Scientist: The target is cytochrome c oxidase assembly factor 6 from Pneumocystis: MISIVNIPPTKSQRERCWEARDIFFQCLDKHSIVNPMTQIEKIHSLCSSEEENFRNNCAKSWIEYFKKKRVIDFQKGFYEKLK

The starting nanobody is: QVQLVESGGGLVQAGGSLKVSCAASGRISDNYLEAWFRQAPGKEREFVSGITYDGLTFYADSVKGRFTISRDNTKNTVSLQMDSLKPEDTAVYYCAALRYDLYGSSISPSADYWGQGTQVTVSS

Backbone model:
Amino acid sequence: MISIVNIPPTKSQRERCWEARDIFFQCLDKHSIVNPMTQIEKIHSLCSSEEENFRNNCAKSWIEYFKKKRVIDFQKGFYEKLK
Amino acid sequence: QVQLVESGGGLVQAGGSLKVSCAASGRISDNYLEAWFRQAPGKEREFVSGITYDGLTFYADSVKGRFTISRDNTKNTVSLQMDSLKPEDTAVYYCAALRYDLYGSSISPSADYWGQGTQVTVSS
Repeated sequence: MISIVNIPPTKSQRERCWEARDIFFQCLDKHSIVNPMTQIEKIHSLCSSEEENFRNNCAKSWIEYFKKKRVIDFQKGFYEKLK
Repeated sequence: QVQLVESGGGLVQAGGSLKVSCAASGRISDNYLEAWFRQAPGKEREFVSGITYDGLTFYADSVKGRFTISRDNTKNTVSLQMDSLKPEDTAVYYCAALRYDLYGSSISPSADYWGQGTQVTVSS
């Protein structure tokens, strides 16, 4: 019997994760939340269902990666506007 | 209406340090970035540093590594610690609050509030 530990996600699983990420990040955008790693209570108040969906459809390491990337992308975009 | 008041400017020798502070008289929404701009005589106003409500920081390349921005939300105060000052840093420093909009394809910061400025002079 083969253990199903650490199997890479399928294309369909990746697409569900990315869709859940986009829905969650759209909720963050709507409420002007840039950094989802620091505004925990605001997210629970305003975007709890989207956060749960994101958590349920993405591996934890991908969730951490996308949250960090969001902050980096915001910083890059802001610097570009100030140049 | 929110009023921004700068303090802490002055004259300092090159290589020295100075701290400027910005106090807000009212509540600034958390979709604002509070920022420092500076303007030297005969030059256009330029961005120096900024900080979001939740502490994300920004620096112009010319000040990175020398200046440190910080926020005290309990006092509604944003401070800019300026180290290793150069004569080129001589300017009027302005505190500003920039609204940003995360909807759409780009960030469009808009400076809704400005302070009156504080002079920083760095002598050689």

Colleague: All structures and binding outcomes here come from computational prediction, not measurement.

Scientist: Numbering each chain sequentially, what is the expected outcome of the binder replacements Y100L+L102Y+Y103D+I107Y?

Colleague: Probably diminished binding. In the starting CDR3 loop, Y100, L102 and I107 surround target F74, while Y103 meets target K30. The variant has no reliable placement, so contacts cannot say which replacement hurts.

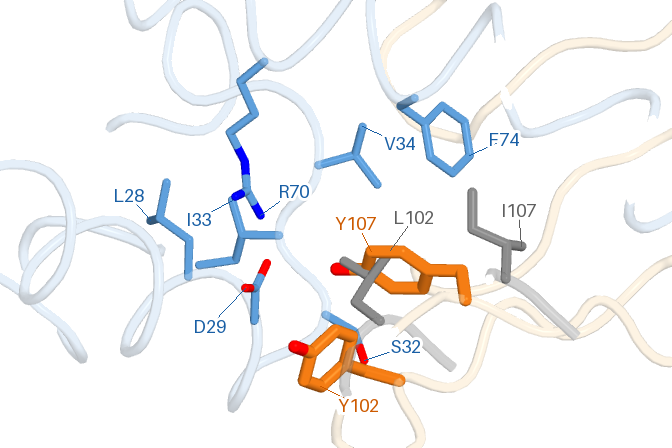
I107Y and L102Y near target D29, V34 and F74, with old side chains gray, new ones orange and target residues blue. Here and below, any dashes link polar atoms that lie close in one sampled model; some don't hold up in repeat predictions, and the text doesn't count them.

Scientist: Does D30Y+L33F+D54N+F58V improve predicted affinity?

Colleague: No, it drops sharply. Binder D30 originally forms a salt bridge with target K42, and binder F58 covers target F74, Q75, F78 and Y79. Losing that charge and ring could matter, but the new arrangement is uncertain.

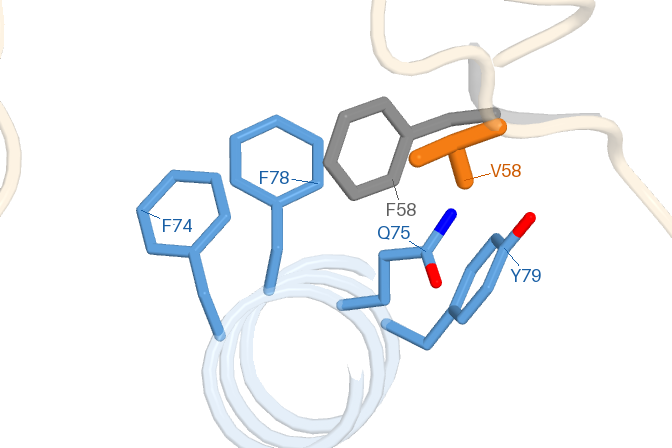
F58V overlaid on the earlier pose, beside target F74, Q75, F78 and Y79.

Scientist: What does D54R+Y100M+S108G+P109I do to predicted affinity?

Colleague: Greatly reduces it, leaving no dependable pose. Binder D54, which hydrogen-bonds to target T38, has its charge reversed. Adding glycine and removing the proline against target F78 and K81 may also loosen CDR3.

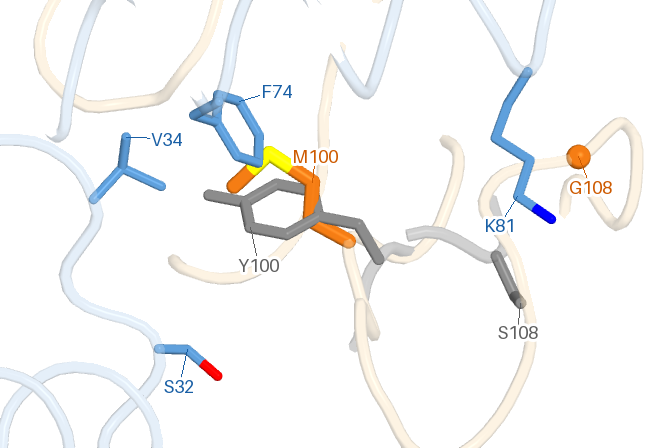
Y100M and S108G overlaid on the earlier pose, near target V34, F74 and K81.

Scientist: Does D54Y+Y100F sacrifice modelled binding strength?

Colleague: Yes, heavily. A bulky tyrosine may fit poorly where aspartate meets target T38 and Q39, while binder position 100 loses only a hydroxyl. Without a trustworthy pose, that remains an inference.

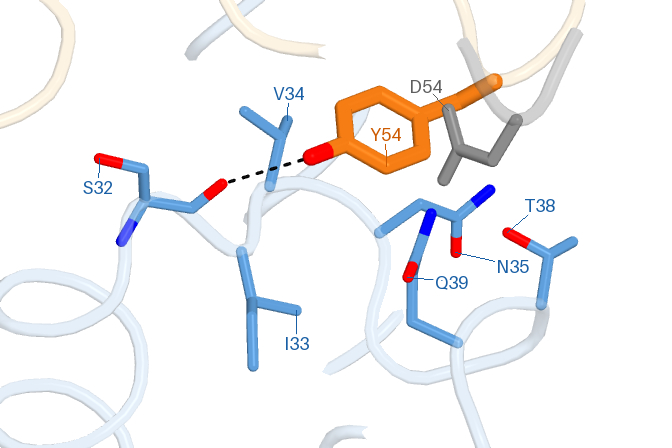
D54Y near target V34, N35, T38 and Q39.

Scientist: What outcome is expected from L56V+S105G+I107L?

Colleague: Probably much better binding, making this the incumbent, the design that subsequent variants build on. In CDR2, V56 keeps target V71 and Q75 and trades F74 for V34. Binder D54 now hydrogen-bonds to the target backbone at V34 and N35, perhaps because the shorter valine lets the loop settle closer. Binder L107 retains only target F78, and G105 has no lasting contact. No replacement can take sole credit.

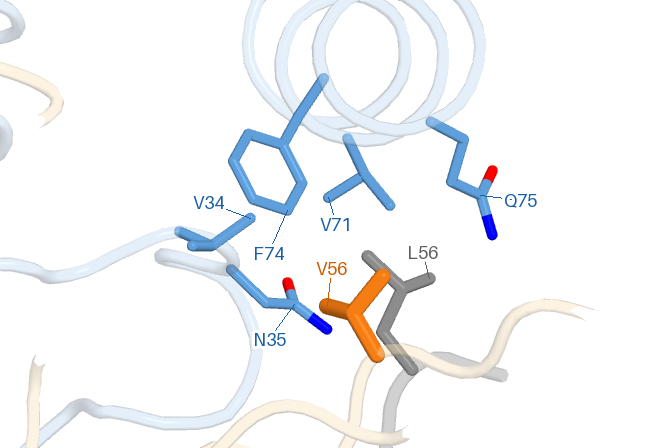
L56V among target V34, V71, F74 and Q75.

Scientist: Can you tell me whether D54N+L102M improves affinity?

Colleague: Predicted affinity falls steeply, and the placement becomes uncertain. Neutral asparagine may accept those backbone hydrogen bonds less well than aspartate, and flexible methionine may not reproduce leucine's fit against target D29, S32, V34 and F74.

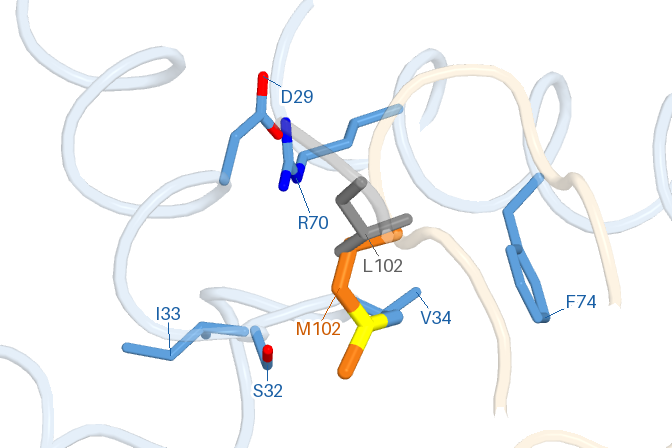
L102M near target D29, S32, V34 and F74.

Scientist: What does T57L+Y100F do to computed affinity?

Colleague: Raises it, and both replacements enter the incumbent. Binder L57 keeps its hydrogen bond to target Q75, which needs only the binder's backbone. F100 still rests against target V34 and F74, suggesting that the hydroxyl is dispensable and D54Y is the likelier culprit in the earlier pair. Binder L98 and L107 gain contact with target F78 and F74, respectively.

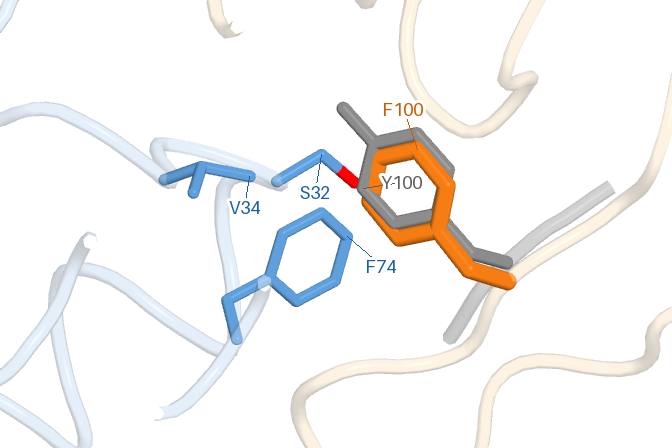
Y100F beside target S32, V34 and F74.

Scientist: Does D54F+F58K+Y103K+L107D cost binding strength?

Colleague: Yes, a large loss is predicted, and the binder sits differently. F54 lies against target M37, K68, V71 and I72, while D107 loses leucine's hold on target F74 and F78. K58 gains a salt bridge with target E80, apparently poor compensation for lost hydrophobic packing.

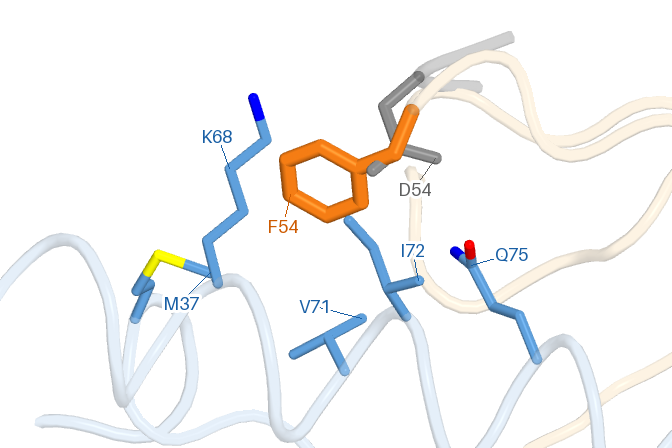
D54F near target M37, K68, V71 and I72, with the old binder overlaid on the new pose.

Scientist: What is the expected result of L33I+F58L+G104Y+P109L?

Colleague: Probably improved binding, so this becomes the incumbent. I33 adds target F74, L109 adds target F78, and Y104 reaches target Q26. L58 gives up target F74 but keeps Q75, F78 and Y79. The backbones of binder G105 and L107 gain hydrogen bonds to target D29 and K81. Together these plausibly outweigh the packing lost by binder L102 and Y103.

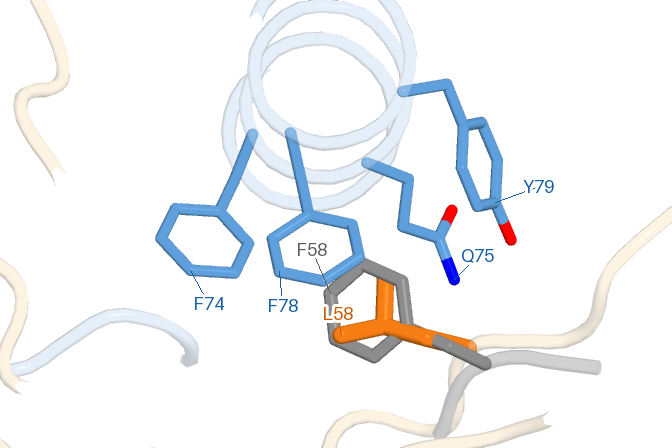
F58L beside target F74, Q75, F78 and Y79.

Scientist: Does affinity improve with L58S+L102V+Y104D?

Colleague: No, it is predicted to drop greatly. S58 loses target Q75 and Y79, V102 loses target F74, and D104 leaves target Q26. These smaller side chains seem unable to span the gaps, and the backbone hydrogen bonds from binder Y59 and G105 disappear too.

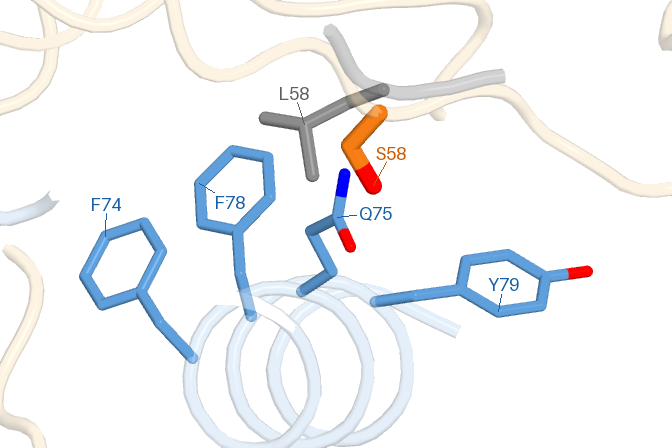
L58S beside target F74, Q75, F78 and Y79.

Scientist: How does D30S+L58F+D101R+L107I affect predicted affinity?

Colleague: Reduces it. F58 and I107 both reach target F74, but S30 cannot form the salt bridge with target K42, and binder G105 loses its hydrogen bond. R101 finds no steady partner. The extra packing may not repay those polar losses.

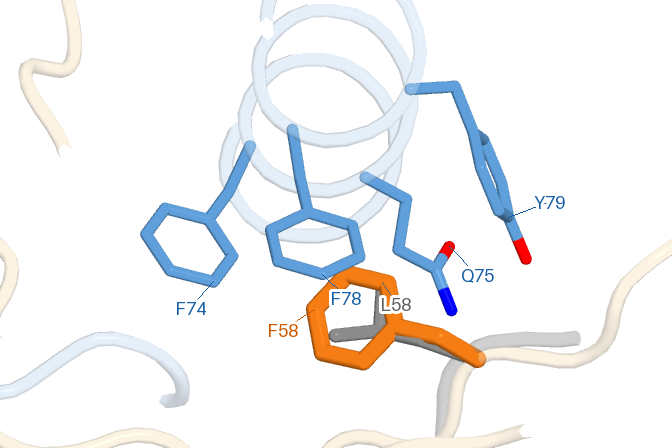
L58F beside target F74, Q75, F78 and Y79.

Scientist: Does L98G+F100Y+L109W sacrifice computed binding strength?

Colleague: Yes, a great deal. G98 has no side chain to cover target F78, and target K81 loses both its packing with binder position 109 and its hydrogen bond to binder L107. Y100's new hydrogen bond to the backbone of target S32 apparently cannot compensate.

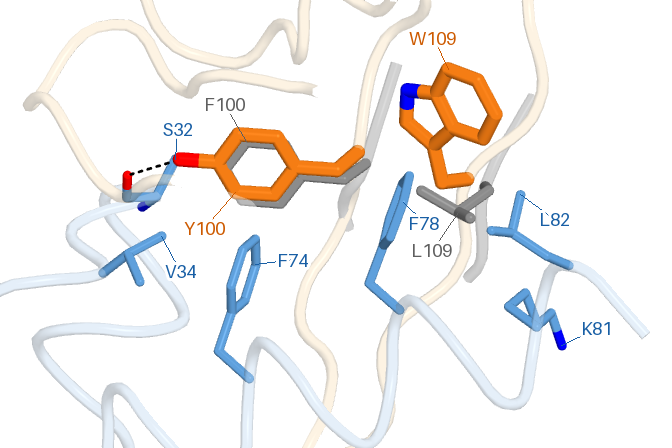
F100Y and L109W near target S32, F74, F78 and K81.

Scientist: What should we expect from T52S+D54V?

Colleague: Probably much weaker binding, with no convincing pose. Valine's side chain cannot hydrogen-bond to the target backbone at V34 and N35, a plausible cause, although trimming binder T52 could also weaken its contact with target F74.

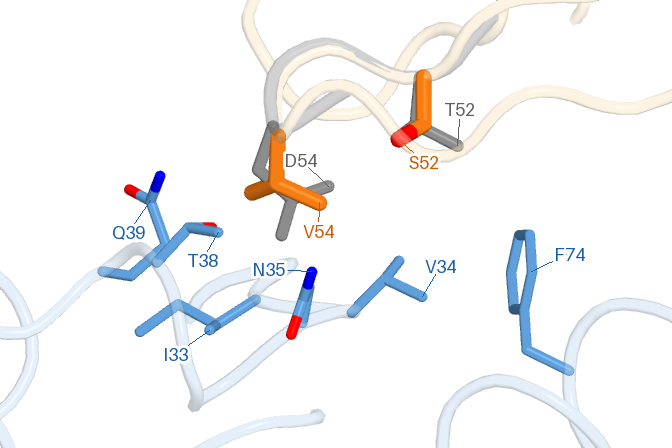
D54V and T52S overlaid on the earlier pose, near target V34, N35 and F74.

Scientist: Does V56Q+L58V+Y59W+L107F improve modelled affinity?

Colleague: No, it falls substantially. Q56 gains a hydrogen bond to target N35, and F107 spreads across target F74, G77, F78 and K81. However, V58 keeps only target F78, and binder D54 no longer nestles against target V34 and N35, suggesting a poorer CDR2 fit.

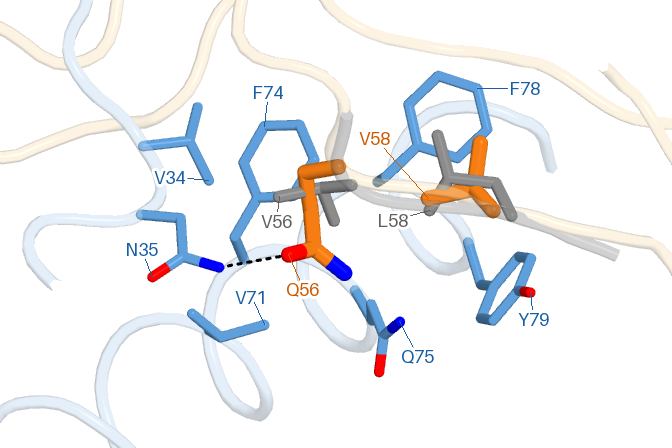
V56Q and L58V near target N35, V71, F78 and Y79.

Scientist: What does D30E+N31R+L102S+Y104W do to expected affinity?

Colleague: Leaves it about the same, so the incumbent stays. E30 preserves the salt bridge with target K42, W104 still meets target Q26, and R31 only grazes target S32. S102 loses target F74 and binder G105 loses its hydrogen bond, so neither interaction seems essential.

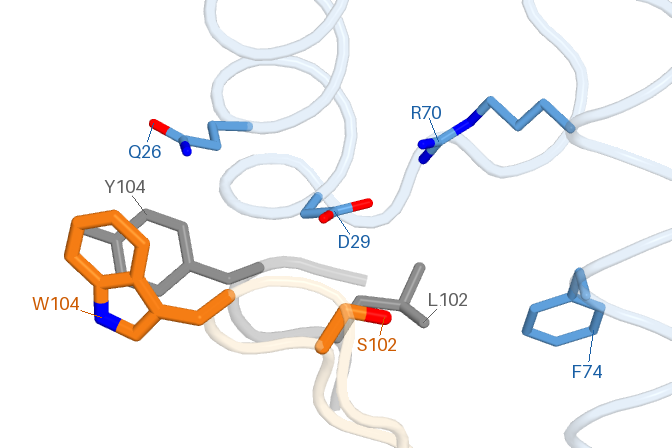
Y104W and L102S near target Q26, D29, R70 and F74.

Scientist: Does D54H+L109M give up binding strength?

Colleague: Yes, predicted binding weakens. M109 maintains the contacts with target F78 and K81. H54 exchanges the hydrogen bonds to the target backbone at V34 and N35 for one to Q39, making it the likelier cause.

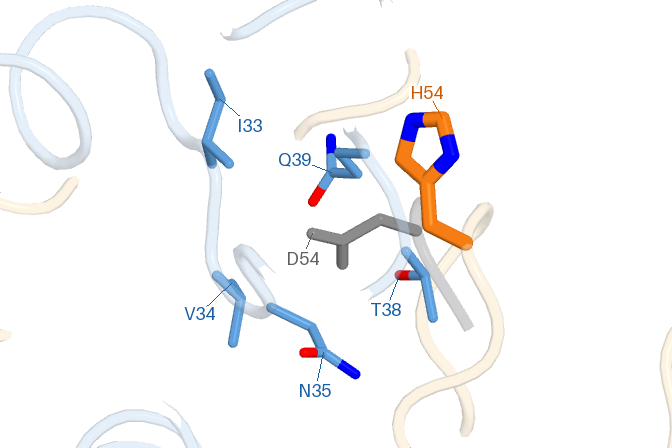
D54H near target V34, N35, T38 and Q39.

Scientist: What is the expected outcome of V56N+L57H?

Colleague: Probably greatly diminished binding. Polar N56 merely brushes target V34 and V71, which appear better suited to valine. H57 loses the backbone hydrogen bond to target Q75, and binder D54 loses some packing as well.

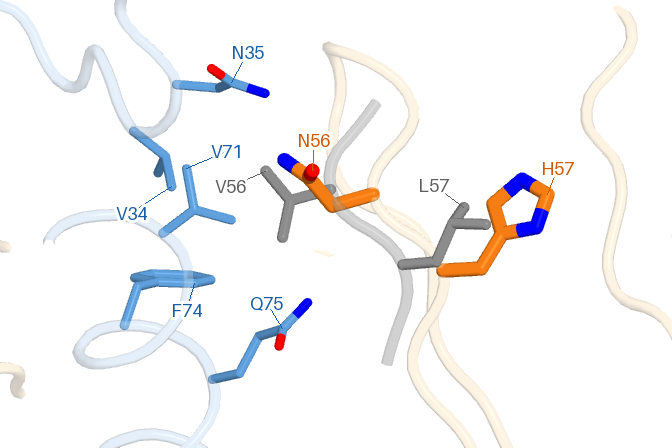
V56N and L57H near target V34, N35, V71 and Q75.

Scientist: Which design comes out best overall?

Colleague: The incumbent carrying L33I+L56V+T57L+F58L+Y100F+G104Y+S105G+I107L+P109L. It has a confidently modelled interface and is predicted to bind far better than the start.

Its sequence is: QVQLVESGGGLVQAGGSLKVSCAASGRISDNYIEAWFRQAPGKEREFVSGITYDGVLLYADSVKGRFTISRDNTKNTVSLQMDSLKPEDTAVYYCAALRFDLYYGSLSLSADYWGQGTQVTVSS

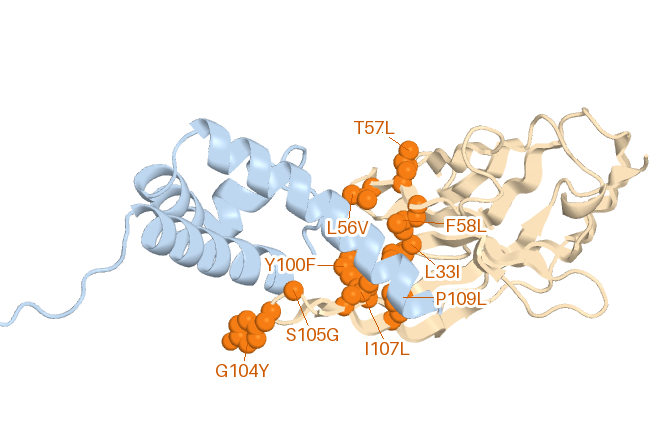
The final complex, with the target pale blue, the binder pale orange and side chains that differ from the start as orange spheres.

Scientist: What does this target want from a binder?

Colleague: The predictions favor hydrophobic cover for the target's helical F74 and F78, supplied by binder I33, F47, L58, L98, F100, L107 and L109. In CDR2, they favor aspartate at 54 for the target backbone at V34 and N35, compact nonpolar valine at 56, and leucine or phenylalanine at 58. Backbone hydrogen bonds from binder 57 and 59 hold target Q75 and Y79. An acid at binder 30 appears to suit target K42, and an aromatic at binder 104 suits target Q26.

Because replacements come in groups, these individual preferences are inferences. On the binder, the predictions argue against replacing D54, making 56 polar, putting small or charged residues at 58, or stripping hydrophobic side chains from 98 and 107.